The target was a DUF4286 domain-containing protein from Bacteroidota, possibly a single domain of it, and the starting design was a 71-residue minibinder with three helices. All structures and outcomes described here were computed by predicting each complex and assessing its interface, and none was measured.

Target: MLIFNTTYLVENEFYPQWINWVQESLIPFMMSTAGFSEPQIAKVLSGESVKETSYSVQFKISDKNALNDWMRQYGEDFAKLCSANFGNHVLFFSTMLELINDDK

Starting design: SFAEEQLEQIRKLLDKAKNSDTKQIEYILQEIKSAFEQLLYSVEEDEEEGEAIREEYESLREEYIALRESR

Co-folded model of the target and the binder:
């Protein structure tokens, strides 16, 4: 079981628009492409900033082949979706995590 | 490629750090550090474009270190 994680650096004044976009656009898009489940949104606990905060948006996916297939088919569309609405007010990067204690 | 898009975001983070007020710079550098540590995994997974992407990654990492130490 893998986690597709994207970390967003969000200018605080754009947070209301960003969180709405995550819930109304990003999550529906990701869930529509098949394979992803269990969306989670979390605040990254880091040094305080008056202007910016980091957030993590994560999805579970079954294995690396499924994730690689999704990346080939939708990876560029995903990046365009993430950059289209906020310009440089929201920056992002993604990582792939493997669940080590996934004994289901 | 996905890795190229990640490098693009790191470049934007570096540009933001160069133009930020002093207090913001430290928070932005922490995000850049985090991004570099996680990009290494993505670069190692991209076999065909790996060398060109690795060269750009190392160049950006050198810029990051120089910026961090110039403060």
């Amino acid at each position: 079981m893998l986690i597709f994680n994207t970390t967003y650096l969000v200018e605080n004044e754009f947070y209301p628009q960003w969180i709405n976009w995550v819930q109304e656009s990003l999550i529906p898009f990701m869930m529509s492409t098949a394979g992803f489940s269990e969306p989670q949104i979390a605040k990254v606990l880091s040094g305080e900033s008056v202007k910016e905060t980091s957030y993590s948006v994560q999805f579970k996916i079954s294995d690396k082949n499924a994730l690689n297939d999704w990346m080939r088919q939708y990876g560029e569309d995903f990046a365009k979706l993430c950059s289209a609405n906020f310009g440089n007010h929201v920056l992002f990067f993604s990582t792939m995590l493997e669940l080590i204690n996934d004994d289901k | 490629s996905f890795a190229e898009e990640q490098l693009e975001q790191i470049r934007k983070l570096l540009d933001k750090a160069k133009n930020s007020d002093t207090k913001q710079i430290e928070y932005i550098l922490q995000e850049i550090k985090s991004a570099f540590e996680q990009l290494l995994y993505s670069v190692e997974e991209d076999e065909e474009e790996g060398e060109a992407i690795r060269e750009e990654y190392e160049s950006l990492r050198e810029e990051y270190i120089a910026l961090r130490e110039s403060r």

The binder's first two helices lay across the target's strands. In helix 1, Phe2 nestled against the target's Met71 and Met96, Gln6 and Gln9 hydrogen-bonded to the target backbone at Ser94 and Phe92, and Lys16 formed salt bridges with the target's Glu11 and Glu52. In helix 2, Tyr27 rested on a target loop, while Ala35 and Gln38 met the target's Phe93. This design was the initial running best, and each variant mutated the running best and was compared with it.

The first variant combined Glu5→Leu and Gln6→Phe in helix 1, and predicted affinity stayed about level. Leu5 kept contact with the target's Ala79 while removing a negative charge near its Glu76. Phe6 reached the target's Phe92 but gave up the hydrogen bond to Ser94, and the binder shifted, so gains and losses may have cancelled.

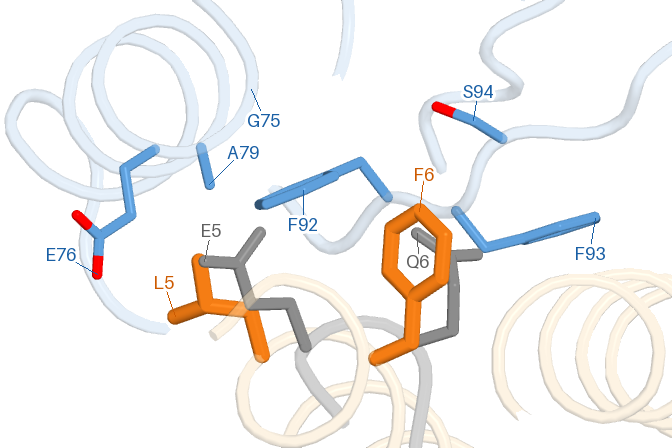
Glu5→Leu and Gln6→Phe near the target's Glu76, Ala79 and Phe93, with old side chains gray, new ones orange and target residues blue. Throughout, dashed lines are the polar contacts of just the one model drawn; the text goes by what most predictions agree on, which may be fewer bonds.

With Gln9→Arg in helix 1 and Tyr27→Leu in helix 2, predicted affinity fell. Gln9 had bonded to the target's Phe92 backbone, and Tyr27 had leaned on its Glu48 and Ser49. The variant could not be placed reliably, and either mutation might have been responsible.

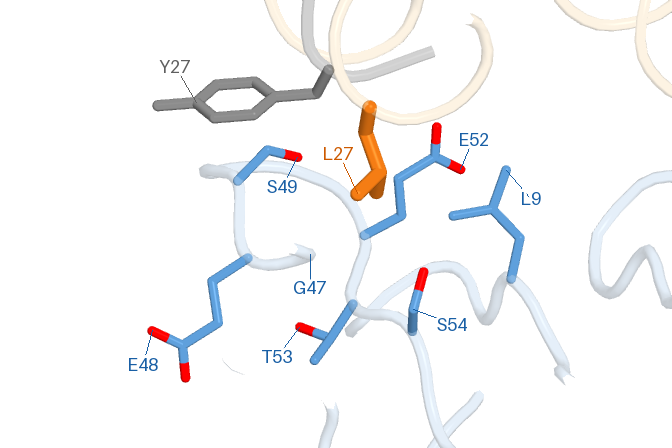
Tyr27→Leu beside the target's Gly47, Glu48 and Ser49.

Gln9→Leu alone was predicted to destabilize the complex severely. Again no dependable binding arrangement emerged. Leucine is close to glutamine in size but lacks its amide, suggesting that the hydrogen bond to the target's Phe92 backbone helped hold helix 1 in place.

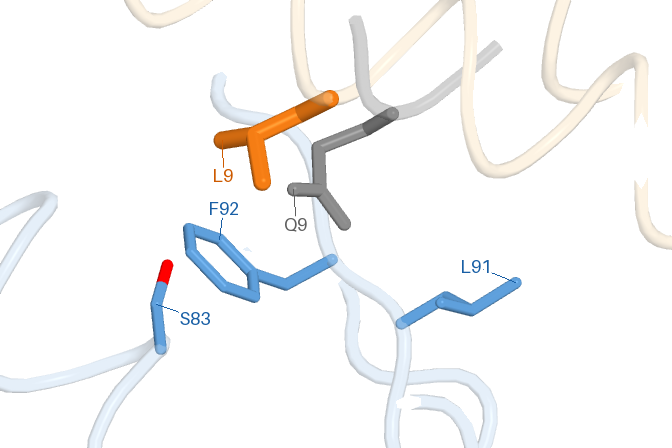
Gln9→Leu near the target's Leu91 and Phe92.

Pairing Glu5→Leu with Ser42→Glu in helix 2 left predicted affinity essentially unchanged. Leu5 again lay against the target's Ala79, and Glu42 reached the target's Met96, which serine had only grazed. Extra contact and relief of charge repulsion brought no net benefit here.

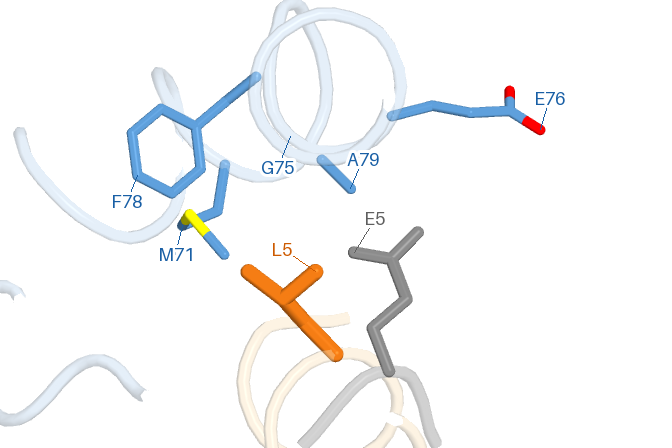
Glu5→Leu near the target's Glu76 and Ala79.

Glu5→Gln together with Gln6→Arg decreased predicted affinity. The model gave no trustworthy placement, so the new contacts were unknown. A long, charged arginine may have suited the surface around the target's Phe93 poorly, but it was not tested alone.

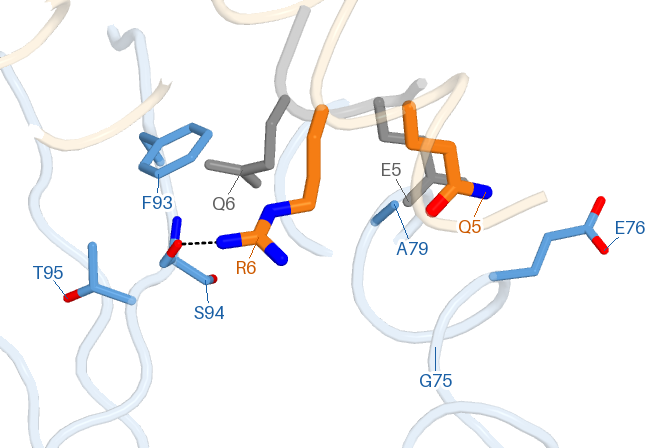
Glu5→Gln and Gln6→Arg near the target's Glu76, Phe93 and Ser94.

Gln6→Ala and Leu13→Ala, both in helix 1, made little difference to predicted affinity. Ala6 lost touch with the target's Phe93 and Ser94, and Ala13 only skimmed its Leu91. Neither original side chain seemed essential, although a new hydrogen bond from the binder's Tyr41 to the target's Lys64 may have compensated.

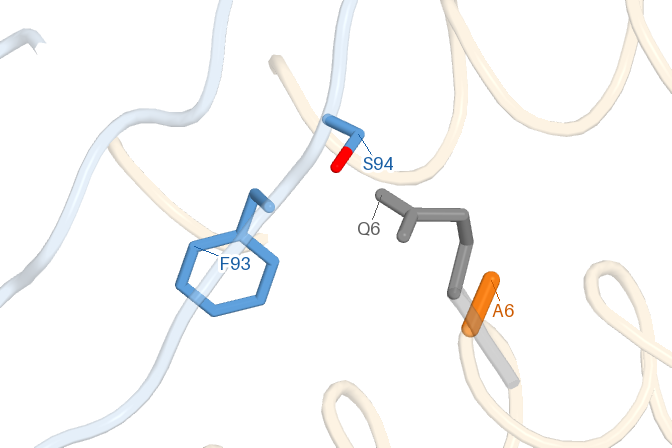
Gln6→Ala beside the target's Phe93 and Ser94.

The helix 2 mutations Tyr27→Lys and Ser34→Leu were predicted to leave the complex about as stable as before. Lys27 exchanged tyrosine's contacts with the target loop for a hydrogen bond to the backbone of Gly47. Leu34 pressed against the target's Phe93 more than serine had, possibly masking a cost at position 27.

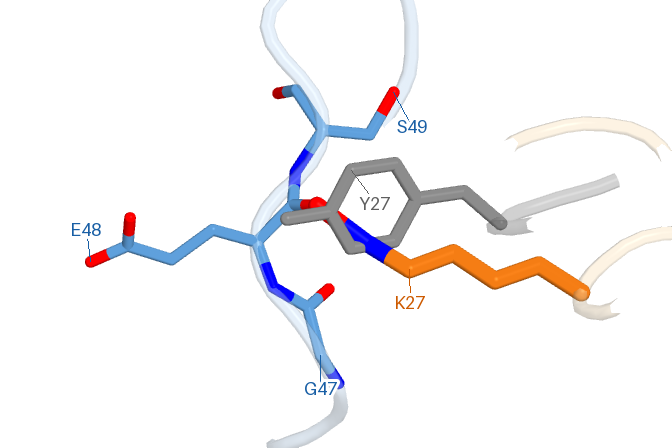
Tyr27→Lys beside the target's Gly47, Glu48 and Ser49.

Glu31→Leu, in the middle of helix 2, increased predicted affinity, and this variant became the running best. Glutamate had hydrogen-bonded to the target's Ser54 while lying against its Leu9. Leucine instead met the target's Phe93, and the binder's Gln38 gained a hydrogen bond to the target's Met96 backbone. Burying a carboxylate costs it water contacts, so a nonpolar side chain probably suited this greasy patch better, even without the bond to Ser54.

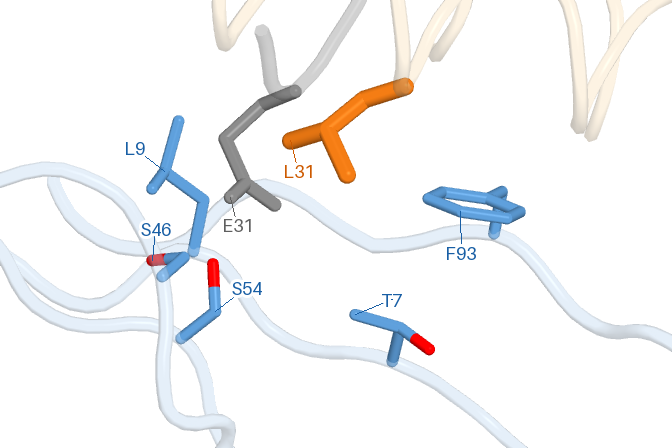
Glu31→Leu among the target's Leu9, Ser54 and Phe93.

After Ser42→Asp in helix 2 and Glu69→Ala in helix 3, predicted affinity rose, and both were carried forward. Asp42, like serine, only brushed the target's Met96, and position 69 stayed clear of the interface. The binder's Phe2 and Tyr27 gained contacts with the target's Ala79 and Gly47, respectively, but the mutated residues' own contacts did not explain the result.

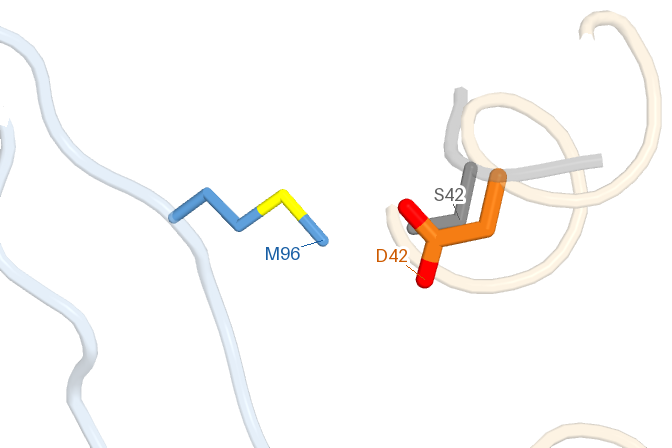
Ser42→Asp near the target's Met96.

Ser1→Arg at the binder's N-terminus, combined with Leu31→Lys, sharply decreased predicted affinity. Position 1 lost its backbone hydrogen bond to the target's Glu76. Lys31 still touched the target's Phe93 but returned a charge to that nonpolar patch. This fitted the earlier preference for leucine over glutamate, though Arg1 may have shared the blame.

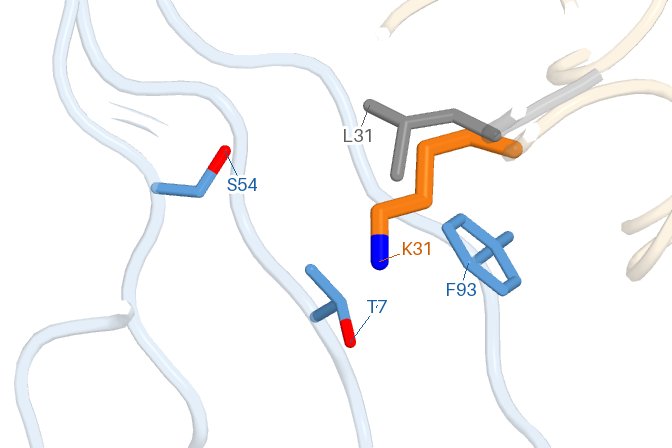
Leu31→Lys near the target's Thr7, Ser54 and Phe93.

Gln6→Asp with Tyr41→Gln in helix 2 was predicted to destabilize the complex greatly. Gln6 had by then only fleeting contact with the target, and Asp6 had no lasting contact. Gln41 largely lost tyrosine's hold on the target's Lys64, while the binder's Phe2 slipped off the target's Phe78 and Ala79. Losing the aromatic ring and adding a charge near a nonpolar surface were both plausible costs.

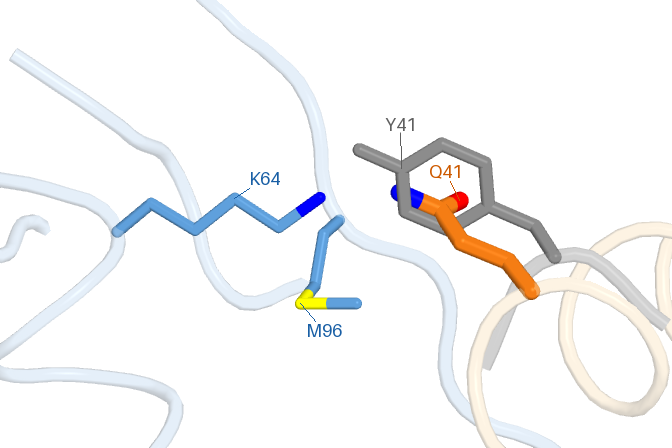
Tyr41→Gln beside the target's Lys64 and Met96.

Predicted affinity fell steeply with Glu5→Trp and the helix 2 mutation Glu45→Asp. Trp5 spread over the target's Phe78, Ala79 and Phe92, leaving its Lys80. Asp45, shorter than glutamate by a methylene group, no longer formed the salt bridge to the target's Lys64. Either the bulky ring or the missing ion pair could have caused the fall.

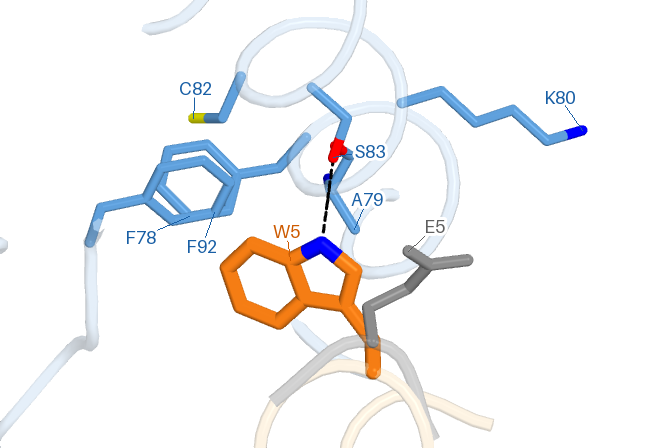
Glu5→Trp among the target's Phe78, Ala79, Lys80 and Phe92.

Gln9→Asn plus Tyr27→Glu produced a large decrease in predicted affinity. Asn9 still touched the target's Phe92 but made no hydrogen bond to its backbone, presumably because the amide fell short. Tyr27 had by this stage lain against the target's Gly47 and hydrogen-bonded to its Ser54, whereas Glu27 scarcely reached the loop.

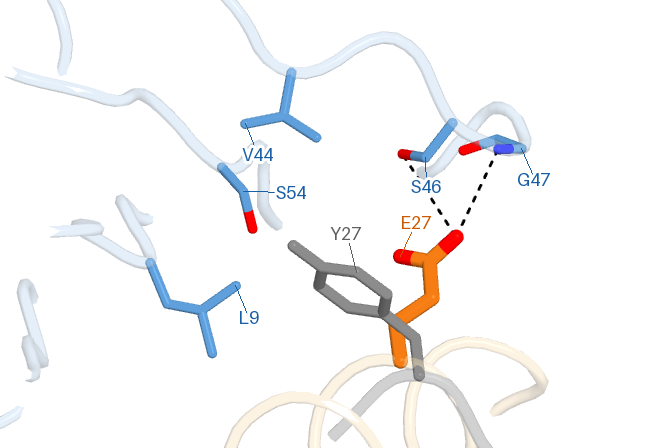
Tyr27→Glu near the target's Ser46, Gly47 and Ser54.

Ala35→Trp in helix 2 had no appreciable effect on predicted affinity. Alanine had touched only the target's Phe93, and tryptophan also covered Leu91 and Phe92. However, the binder's Leu31 lost the target's Phe93 and its Ile28 lost the target's Leu9, so the ring appeared to replace existing packing.

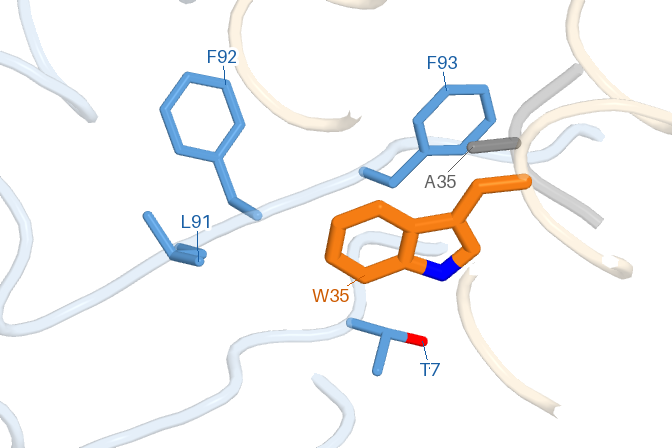
Ala35→Trp beside the target's Leu91, Phe92 and Phe93.

Glu5→Ile and Gln6→Ile together were predicted to stabilize the complex, making this the running best. Ile5 kept the contacts with the target's Ala79 and Lys80 without repelling its Glu76, and Ile6 settled against its Phe92, which glutamine had hardly reached. Leucine and phenylalanine at these positions had given no gain on the starting design, so the benefit probably depended on shape, or on the intervening mutations, as well as hydrophobicity.

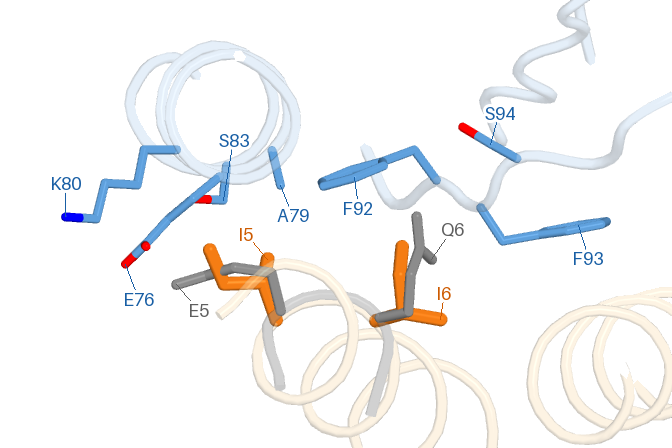
Glu5→Ile and Gln6→Ile near the target's Glu76, Ala79, Lys80 and Phe92.

Tyr27→Glu on its own decreased predicted affinity dramatically. The complex could no longer be modelled with confidence. Glutamate removed the ring that had rested on the target's Gly47 and the hydroxyl that had bonded to Ser54, and its charge may have been unwelcome near the target's Glu48 and Glu52.

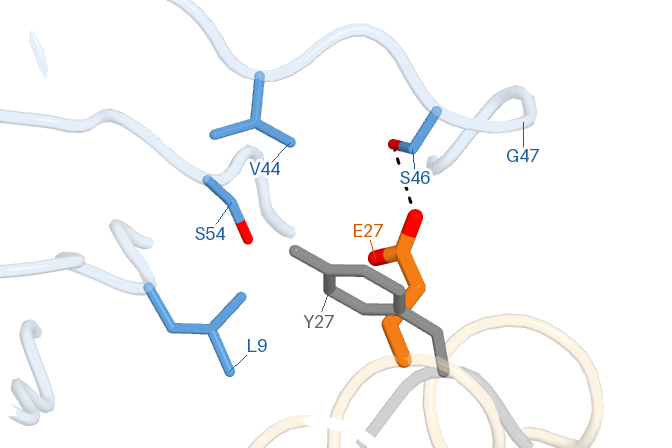
Tyr27→Glu near the target's Val44, Gly47 and Ser54.

Gly50→Ser in helix 3 was predicted to destabilize the complex. Neither residue made sustained contact with the target. The backbone hydrogen bond from the binder's Ser1 to the target's Glu76 disappeared, but that distant change offered no clear explanation.

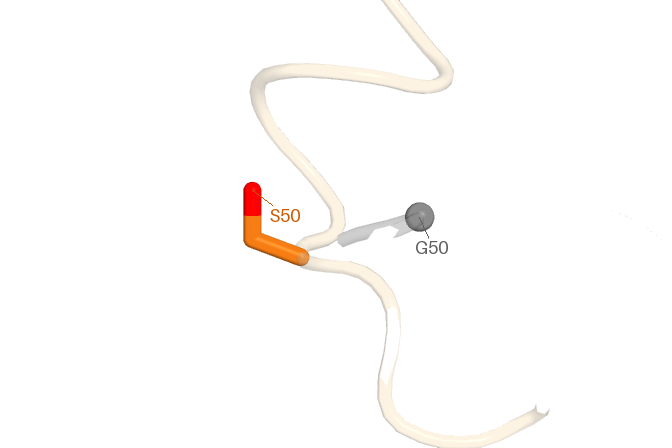
Gly50→Ser, with no target residue close enough to be drawn.

With Tyr27→Arg, predicted affinity fell a long way. No reliable placement was found to replace tyrosine's fit against the target's Gly47 and Ser54. Since both charges fared badly alone, tyrosine's shape and hydroxyl probably mattered more than charge. Lysine had been tolerated, but in an earlier design and alongside Ser34→Leu.

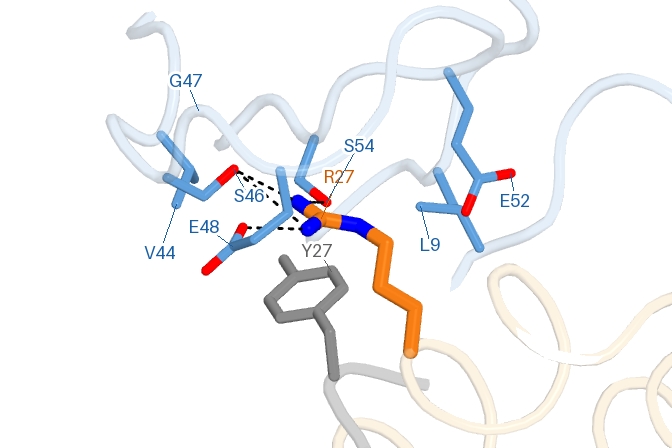
Tyr27→Arg near the target's Gly47, Glu48, Glu52 and Ser54.

Arg68→Asp in helix 3 left predicted affinity roughly where it was. Position 68 stayed away from the target before and after. The bond between the binder's Ser1 and the target's Glu76 vanished here too, suggesting that losing it was not costly in itself.

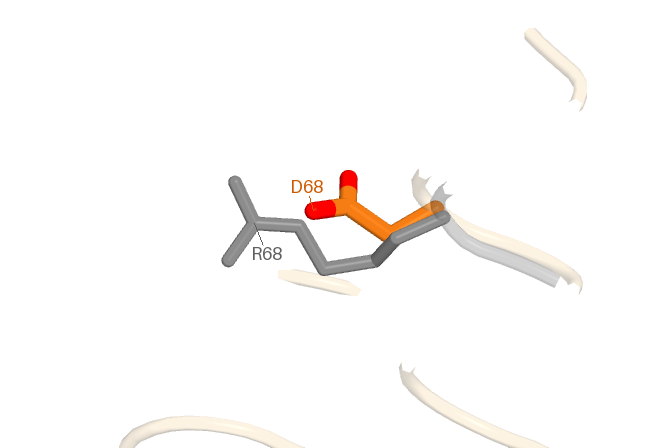
Arg68→Asp, with no target residue near enough to be shown.

The best design overall was the Glu5→Ile, Gln6→Ile variant, which also carried Glu31→Leu, Ser42→Asp and Glu69→Ala. Its interface was modelled confidently, and its predicted affinity was far above that of the starting design.

Final design: SFAEIILEQIRKLLDKAKNSDTKQIEYILQLIKSAFEQLLYDVEEDEEEGEAIREEYESLREEYIALRASR

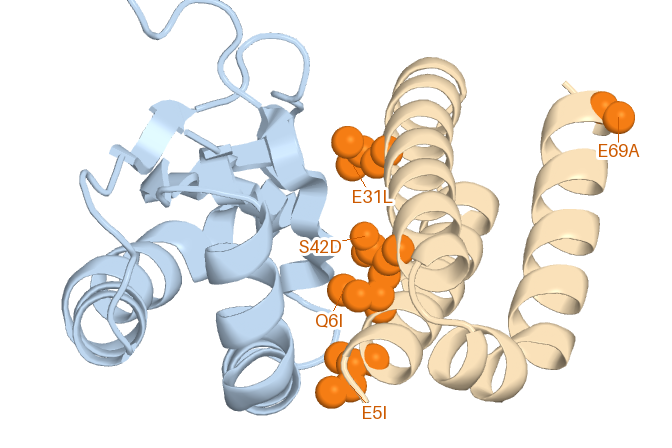
The final complex, with the target pale blue, the binder pale orange and side chains that differ from the start as orange spheres.

Against this target, the predictions favored nonpolar packing held in place by well-positioned polar groups. The clearest gain came from leucine at binder position 31, against the target's Leu9 and Phe93. Isoleucines at 5 and 6 helped as a pair, covering the target's Ala79, Lys80 and Phe92. Single mutations argued for keeping Gln9, whose amide reached the target's Phe92 backbone, and Tyr27, which fitted against its Gly47 and Ser54.

The best model also retained the binder's Phe2 against the target's Met71 and Phe78, and Lys16 paired with the target's Glu11 and Glu52, although neither was mutated. The binder's Tyr41 and Glu45 both engaged the target's Lys64 and seemed worth keeping, on evidence from paired mutations only. The predictions disfavored replacing Gln9 or putting glutamate or arginine at 27, and, less certainly, placing charges at 6 or 31. Added bulk, such as tryptophan at 5 or 35, made more contact but was never accompanied by higher predicted affinity.